The target was a bacterial transposase of the IS204/IS1001/IS1096/IS1165 family, possibly a single domain of it. The site lay across several beta strands and nearby loops, where charged side chains mingled with polar and hydrophobic ones.

Target sequence: MDTKVLFTMALGLQAPWEVVDLKFDEEAHRLDILINFQRGADFPCPVCGQPCKVHDTEERTWRHMNFFHYACYLTARVPRCKCDKDGVKQVQVPWARPGSGFTLMFEALLMVLVRSMTVREAAVVYKSFCKLAPAPFPAAG

Starting nanobody sequence: QLQLVESGGGLVQAGGSMRLSCAASRNIKMSTMGWHRQAPGKQRELVAKIFVDDPDYADSVKGRFTISRDNTKNTVYLQMNSLKVEDTAVYYCAARDWKSGEDYWGQGTQVTVSS

The predicted pose of the binder on its target:
Amino acid sequence: MDTKVLFTMALGLQAPWEVVDLKFDEEAHRLDILINFQRGADFPCPVCGQPCKVHDTEERTWRHMNFFHYACYLTARVPRCKCDKDGVKQVQVPWARPGSGFTLMFEALLMVLVRSMTVREAAVVYKSFCKLAPAPFPAAG
Amino acid sequence: QLQLVESGGGLVQAGGSMRLSCAASRNIKMSTMGWHRQAPGKQRELVAKIFVDDPDYADSVKGRFTISRDNTKNTVYLQMNSLKVEDTAVYYCAARDWKSGEDYWGQGTQVTVSS
Repeated sequence: MDTKVLFTMALGLQAPWEVVDLKFDEEAHRLDILINFQRGADFPCPVCGQPCKVHDTEERTWRHMNFFHYACYLTARVPRCKCDKDGVKQVQVPWARPGSGFTLMFEALLMVLVRSMTVREAAVVYKSFCKLAPAPFPAAG
Repeated sequence: QLQLVESGGGLVQAGGSMRLSCAASRNIKMSTMGWHRQAPGKQRELVAKIFVDDPDYADSVKGRFTISRDNTKNTVYLQMNSLKVEDTAVYYCAARDWKSGEDYWGQGTQVTVSS
């Protein structure tokens, strides 16, 4: 399975959204995930819900939950749609909302990781995610 | 400090072609690189940008201009074909650092299209 396809599935992304690049930085303990949308896609206006064409795009970055010991960031090419009624509006992305953008992504990631791990490795990962959110990892100098 | 250095500008006759280049001073991965232009008395406008390998163009240049990048050299190119007098402007390179989300700008290069 292609790594981009794996993380597209793990993040719970569906058309028109897909992962297009991944960067692991072992020294910085950082994972950057770059997300794009299928060219030609329509998006619902965030105000009225009517399908709208892409007017332009803006790059946006989000701090995501850690991937194991990696600080994880999502960077996406985010369209602004042109709505005949409401003007140019930035579309809503499926991974970011107040207080909850993690539920589908978290579950999708767990299911994909279990398929890619031994039973023992999967048990360790499962235990870590069943605990309360940890404090930030101590910086190693 | 990251610096962007443009090259390739100058004088060209209408209908001609020109290729602009922009190189980053450090080997840093950029998520988006692109070109803006500013004609005398006008506001700076986006000409073209490229996210990873996916380009976007202003309507006024579609089909005539092509943006490309060489990630091994941290360089972005703008191939400008079928140039018009209206394309006369100072062209600025821009890039966004994938870690910080900060935008960086070059000093600009003059492109002049004569009739």

All structures and changes in binding came from prediction, not from measurement. Residues were numbered sequentially along each chain, without an antibody numbering scheme. Each variant was made from, and compared with, the best design so far, called the parent sequence.

## Variant 1: P55L

In the nanobody's CDR2, P55 hydrogen-bonded through its backbone to target R39. Replacing it with leucine was predicted to diminish binding greatly. No reliable pose emerged. Leucine retained the backbone carbonyl, so the loss may have reflected proline's role in shaping the loop.

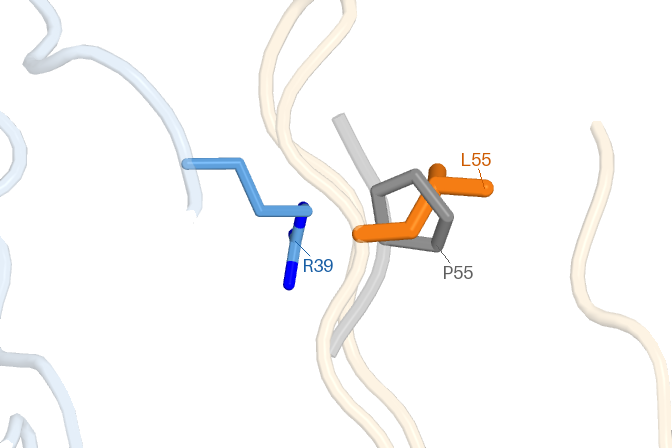
P55L overlaid on the parent pose near target R39, with the old side chain gray, the new one orange and target residues blue. Here and below, any dashes link polar atoms that lie close in one sampled model; the text goes by what most predictions agree on, which may be fewer bonds.

## Variant 2: P55E

P55E placed an acid at the same backbone contact with target R39. This was expected to hurt binding. The complex could not be modelled confidently, but any attraction to the arginine apparently failed to make up for losing the proline ring.

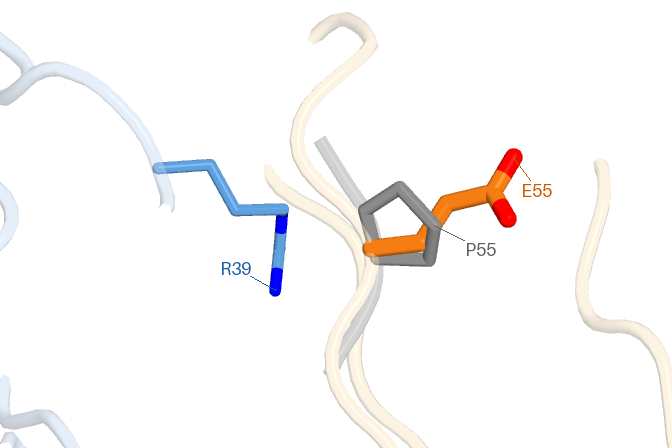
P55E overlaid on the parent pose beside target R39.

## Variant 3: F51L

CDR2 residue F51 rested against target N36, E59, A76 and R77. With F51L, predicted binding diminished sharply. The new contacts were uncertain; leucine, although hydrophobic, probably could not cover the strands as a flat ring did.

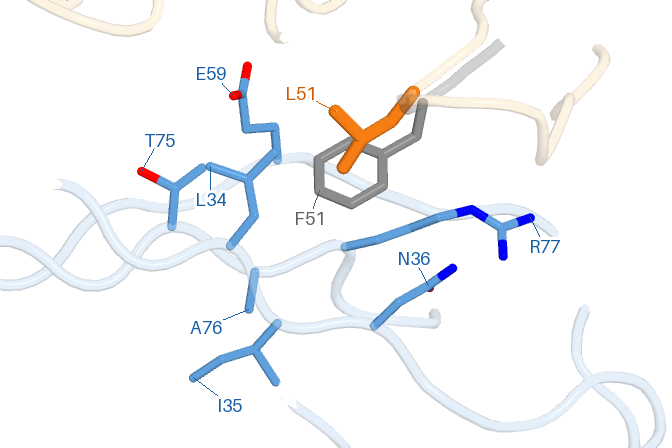
F51L among target residues including N36, E59, A76 and R77.

## Variant 4: R96N

R96N shortened and neutralized a CDR3 arginine that only grazed target E59. The substitution was expected to hurt binding badly. No dependable pose resulted, and so faint an original contact did not explain the loss.

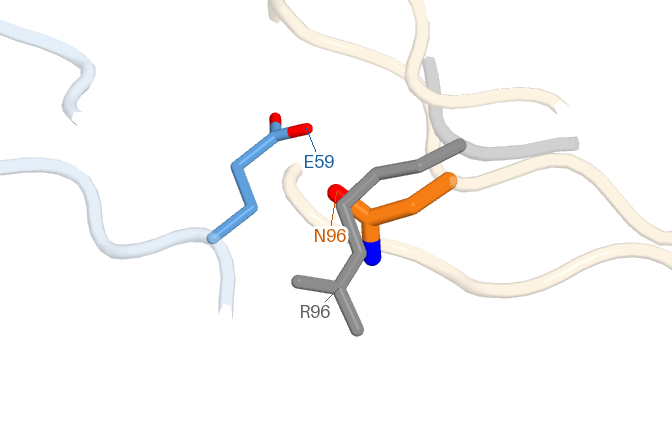
R96N superimposed on the parent pose near target E59.

## Variant 5: T32I

In CDR1, T32 formed a hydrogen bond with target E59. Isoleucine here was predicted to diminish binding severely. Its placement was unresolved, but it kept threonine's branching while lacking the hydroxyl, suggesting that polarity or small size mattered.

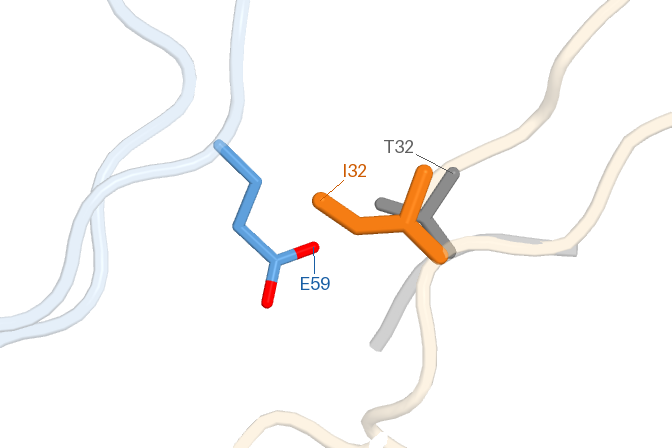
T32I overlaid on the parent pose with target E59.

## Variant 6: P55T

P55T exchanged the proline whose backbone bonded to target R39 for a small, branched, polar residue. It was expected to hurt binding greatly. No convincing pose was found; like leucine and glutamate, threonine may have left the loop too flexible.

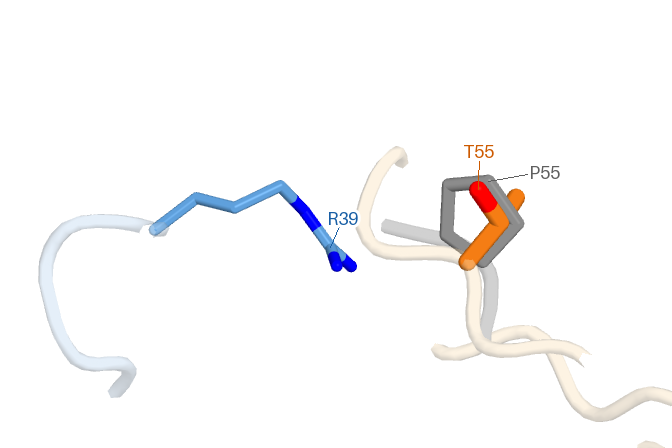
P55T superimposed on the parent pose next to target R39.

## Variant 7: F51R

Arginine replaced the nanobody's F51, which lay against target N36, E59, A76 and R77. Binding was predicted to diminish steeply. The geometry remained uncertain, though a flexible cation plausibly fitted poorly beside target R77, even with an acid nearby.

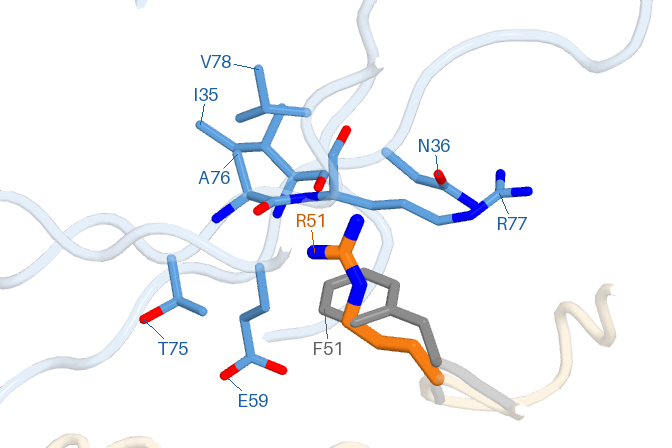
F51R overlaid on the parent pose amid target residues including N36, E59 and R77.

## Variant 8: D56N

CDR2 residue D56 made salt bridges with target R39 and R77 and a hydrogen bond with target T57. Its neutral counterpart, asparagine, was expected to hurt binding severely. Although no pose was trustworthy, the two residues' similar size pointed to lost charge as the cause.

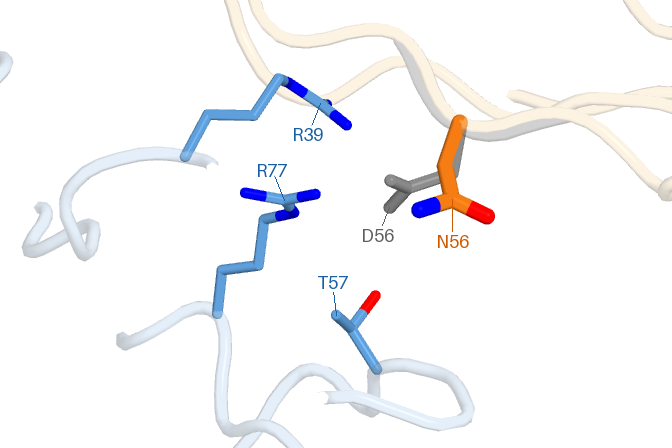
D56N overlaid on the parent pose with target R39, T57 and R77.

## Variant 9: R96H

R96H put an imidazole ring where the nanobody's arginine had brushed target E59. Predicted binding was greatly diminished. The new contacts could not be assigned, but histidine may have lacked the necessary reach or positive charge.

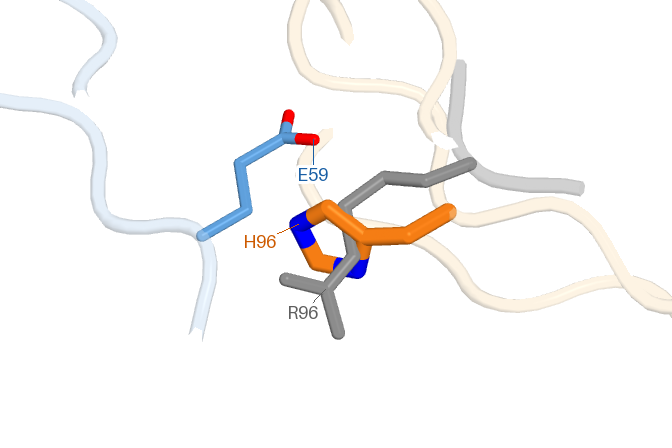
R96H superimposed on the parent pose beside target E59.

## Variant 10: P55D

Aspartate took the place of nanobody P55, the backbone partner of target R39. The change was expected to hurt binding substantially, and it gave no reliable pose. Losses with hydrophobic, polar and acidic replacements alike suggested that proline's backbone constraint mattered.

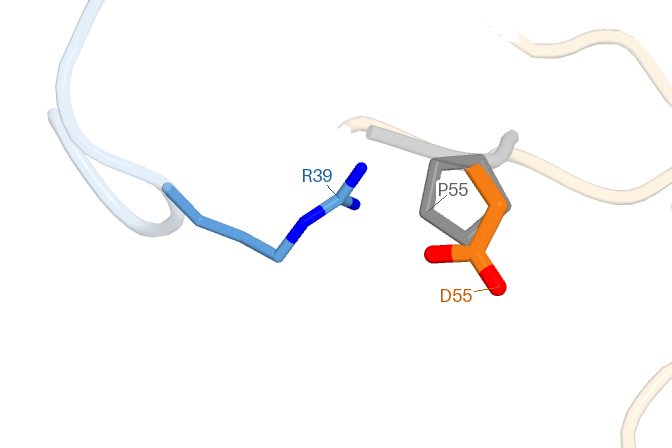
P55D overlaid on the parent pose near target R39.

## Variant 11: R96D

R96D reversed the charge of the CDR3 residue in marginal contact with target E59. It was predicted to diminish binding drastically. The pose was unresolved. Repulsion could not account for the asparagine and histidine results too, so losing the long, cationic side chain was the likelier common cause.

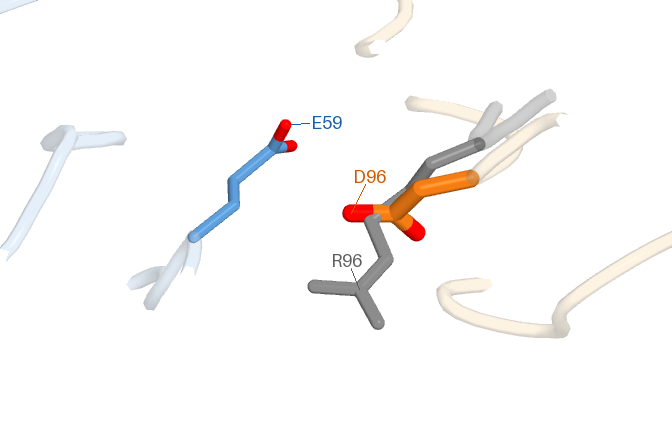
R96D superimposed on the parent pose with target E59.

## Variant 12: S31G

The parent sequence was still the starting design, in which CDR1 residue S31 hydrogen-bonded to target E59. Removing its side chain with S31G was predicted to boost binding. Glycine made no persistent target contact, and the nanobody shifted, perhaps because extra room or backbone freedom allowed a better fit. S31G was carried forward.

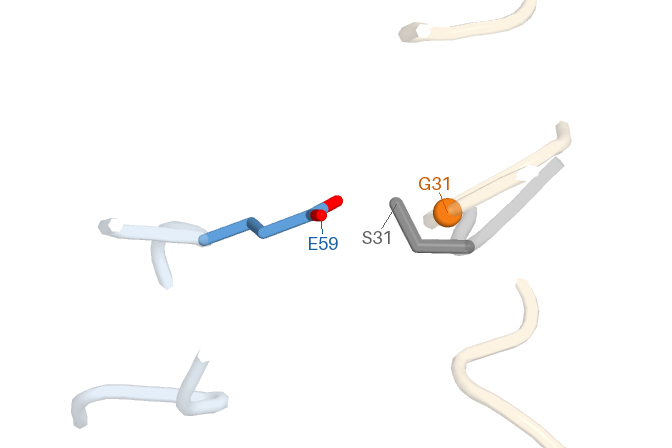
S31G shown with target E59.

## Variant 13: F51Q

In the new parent sequence, F51 contacted target I35, N36, E59, T75, A76 and R77. Substituting glutamine was expected to hurt binding greatly. No credible pose emerged, and a flexible amide was probably a poor replacement for such broad aromatic packing.

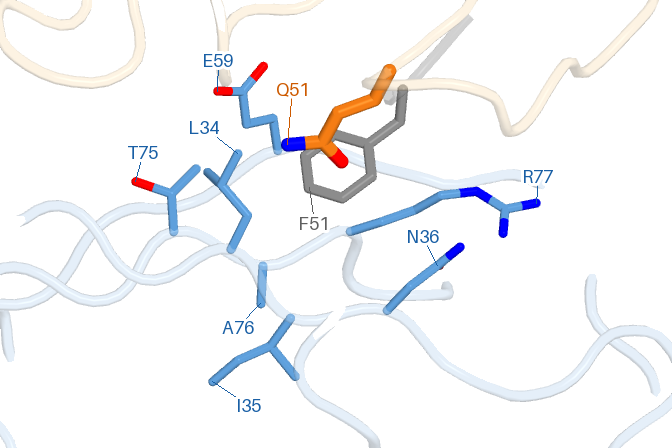
F51Q overlaid on the parent pose among target residues including I35, N36, E59 and R77.

## Variant 14: F51R

F51R was tried again, now alongside G31, replacing the ring that lay across the target strands around N36, E59 and R77. Once more, binding was predicted to diminish sharply. The pose was uncertain, but the shifted interface apparently still depended on phenylalanine.

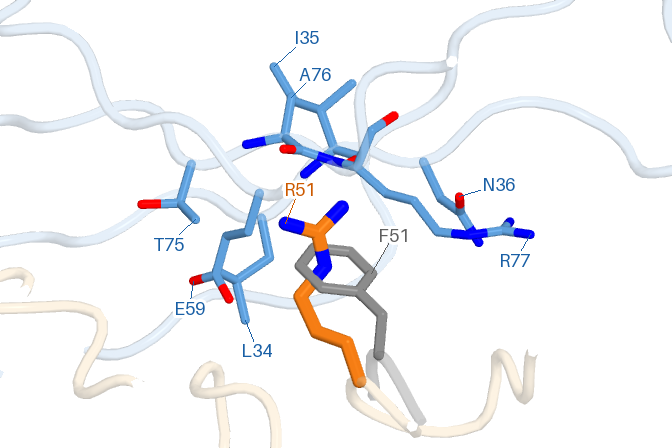
F51R superimposed on the parent pose near target residues including N36, E59, T75 and R77.

## Variant 15: W98F

In CDR3, W98 lay against target K23 and L34 and hydrogen-bonded to target E59. The smaller ring of W98F was expected to help binding. F98 gave up the hydrogen bond and the K23 contact, nestling against target L34, E59 and T75, where its compact shape may have fitted better. The substitution joined S31G in the parent sequence.

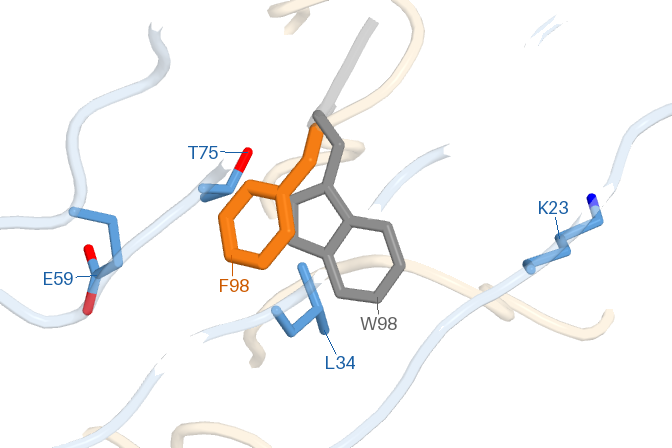
W98F with target K23, L34, E59 and T75.

## Variant 16: D54Q

CDR2 residue D54 hydrogen-bonded to target N36 and formed salt bridges with target R39 and R77. D54Q was predicted to diminish binding. Glutamine merely leaned on target R77, and nanobody F51 lost contact with target I35. The short carboxylate had probably both paired with the arginines and helped seat the loop.

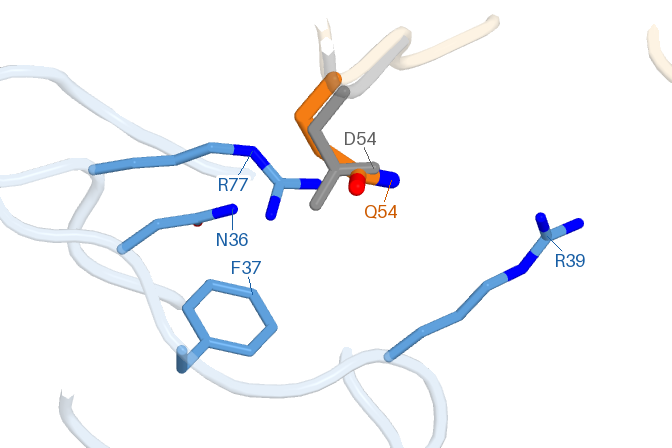
D54Q with target N36, F37, R39 and R77.

## Variant 17: D53L

D53L replaced a CDR2 aspartate that had no lasting contact with the target. It was expected to hurt binding badly. No reliable pose was obtained, and contacts offered no explanation; aspartate may have supported the turn that presented its neighbours.

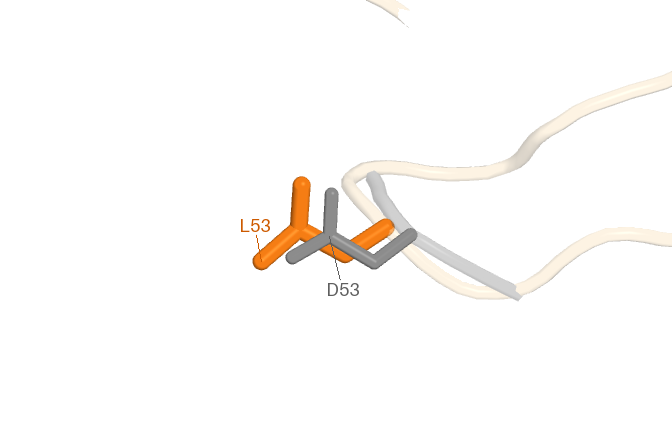
D53L, with no target residue near enough to be drawn.

## Variant 18: K99S

CDR3 residue K99 formed a salt bridge with target D25 and rested against target R30. Shortening it to serine was predicted to boost binding. S99 lost the salt bridge but still touched target R30 and made a backbone hydrogen bond to it. Better seating of the loop may have outweighed both that loss and a new approach of like charges, nanobody D56 and target E59. K99S was retained.

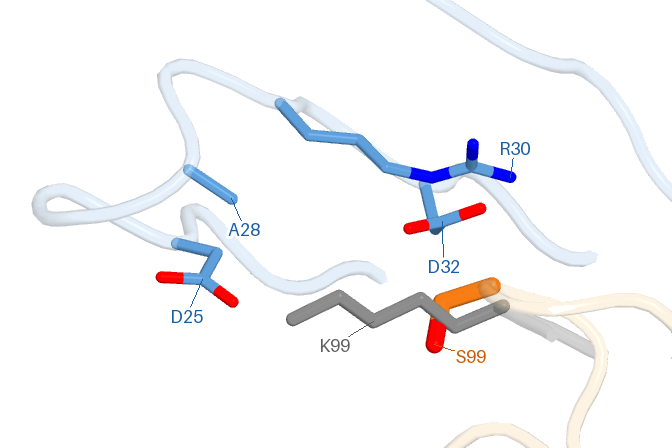
K99S with target D25, A28, R30 and D32.

## What the predictions favored

The best design, S31G/W98F/K99S, was predicted to bind far better than the start, with moderate confidence in its modelled interface.

Final sequence: QLQLVESGGGLVQAGGSMRLSCAASRNIKMGTMGWHRQAPGKQRELVAKIFVDDPDYADSVKGRFTISRDNTKNTVYLQMNSLKVEDTAVYYCAARDFSSGEDYWGQGTQVTVSS

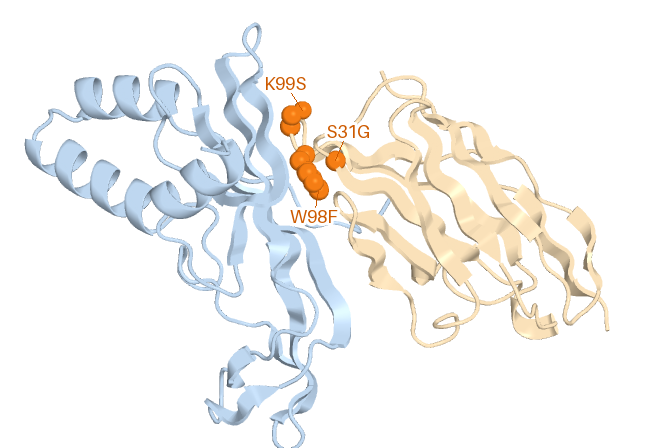
The final complex, with the target pale blue, the nanobody pale orange and side chains differing from the start as orange spheres.

The predictions favored an interface anchored by CDR2: phenylalanine at 51 against the target strands, aspartates at 54 and 56 facing the basic patch of target R39 and R77, and proline at 55. Removing the ring, neutralizing either acid or replacing the proline were changes to avoid. In the final model, nanobody K49 also paired with target E59, and nanobody M30 covered the surface around target L22 and L34, although neither position was varied.

Nanobody T32, D53 and R96 were also preferred over every replacement tried, so sparse contacts did not make a position safe to change. R96 ultimately hydrogen-bonded to the backbone of target A135 and P136 and, like nanobody T32, touched target F137.

Around this core, the predictions favored smaller binder residues even at the cost of a polar contact: glycine at 31, phenylalanine at 98 against target L34 and T75, and serine at 99 beside target R30.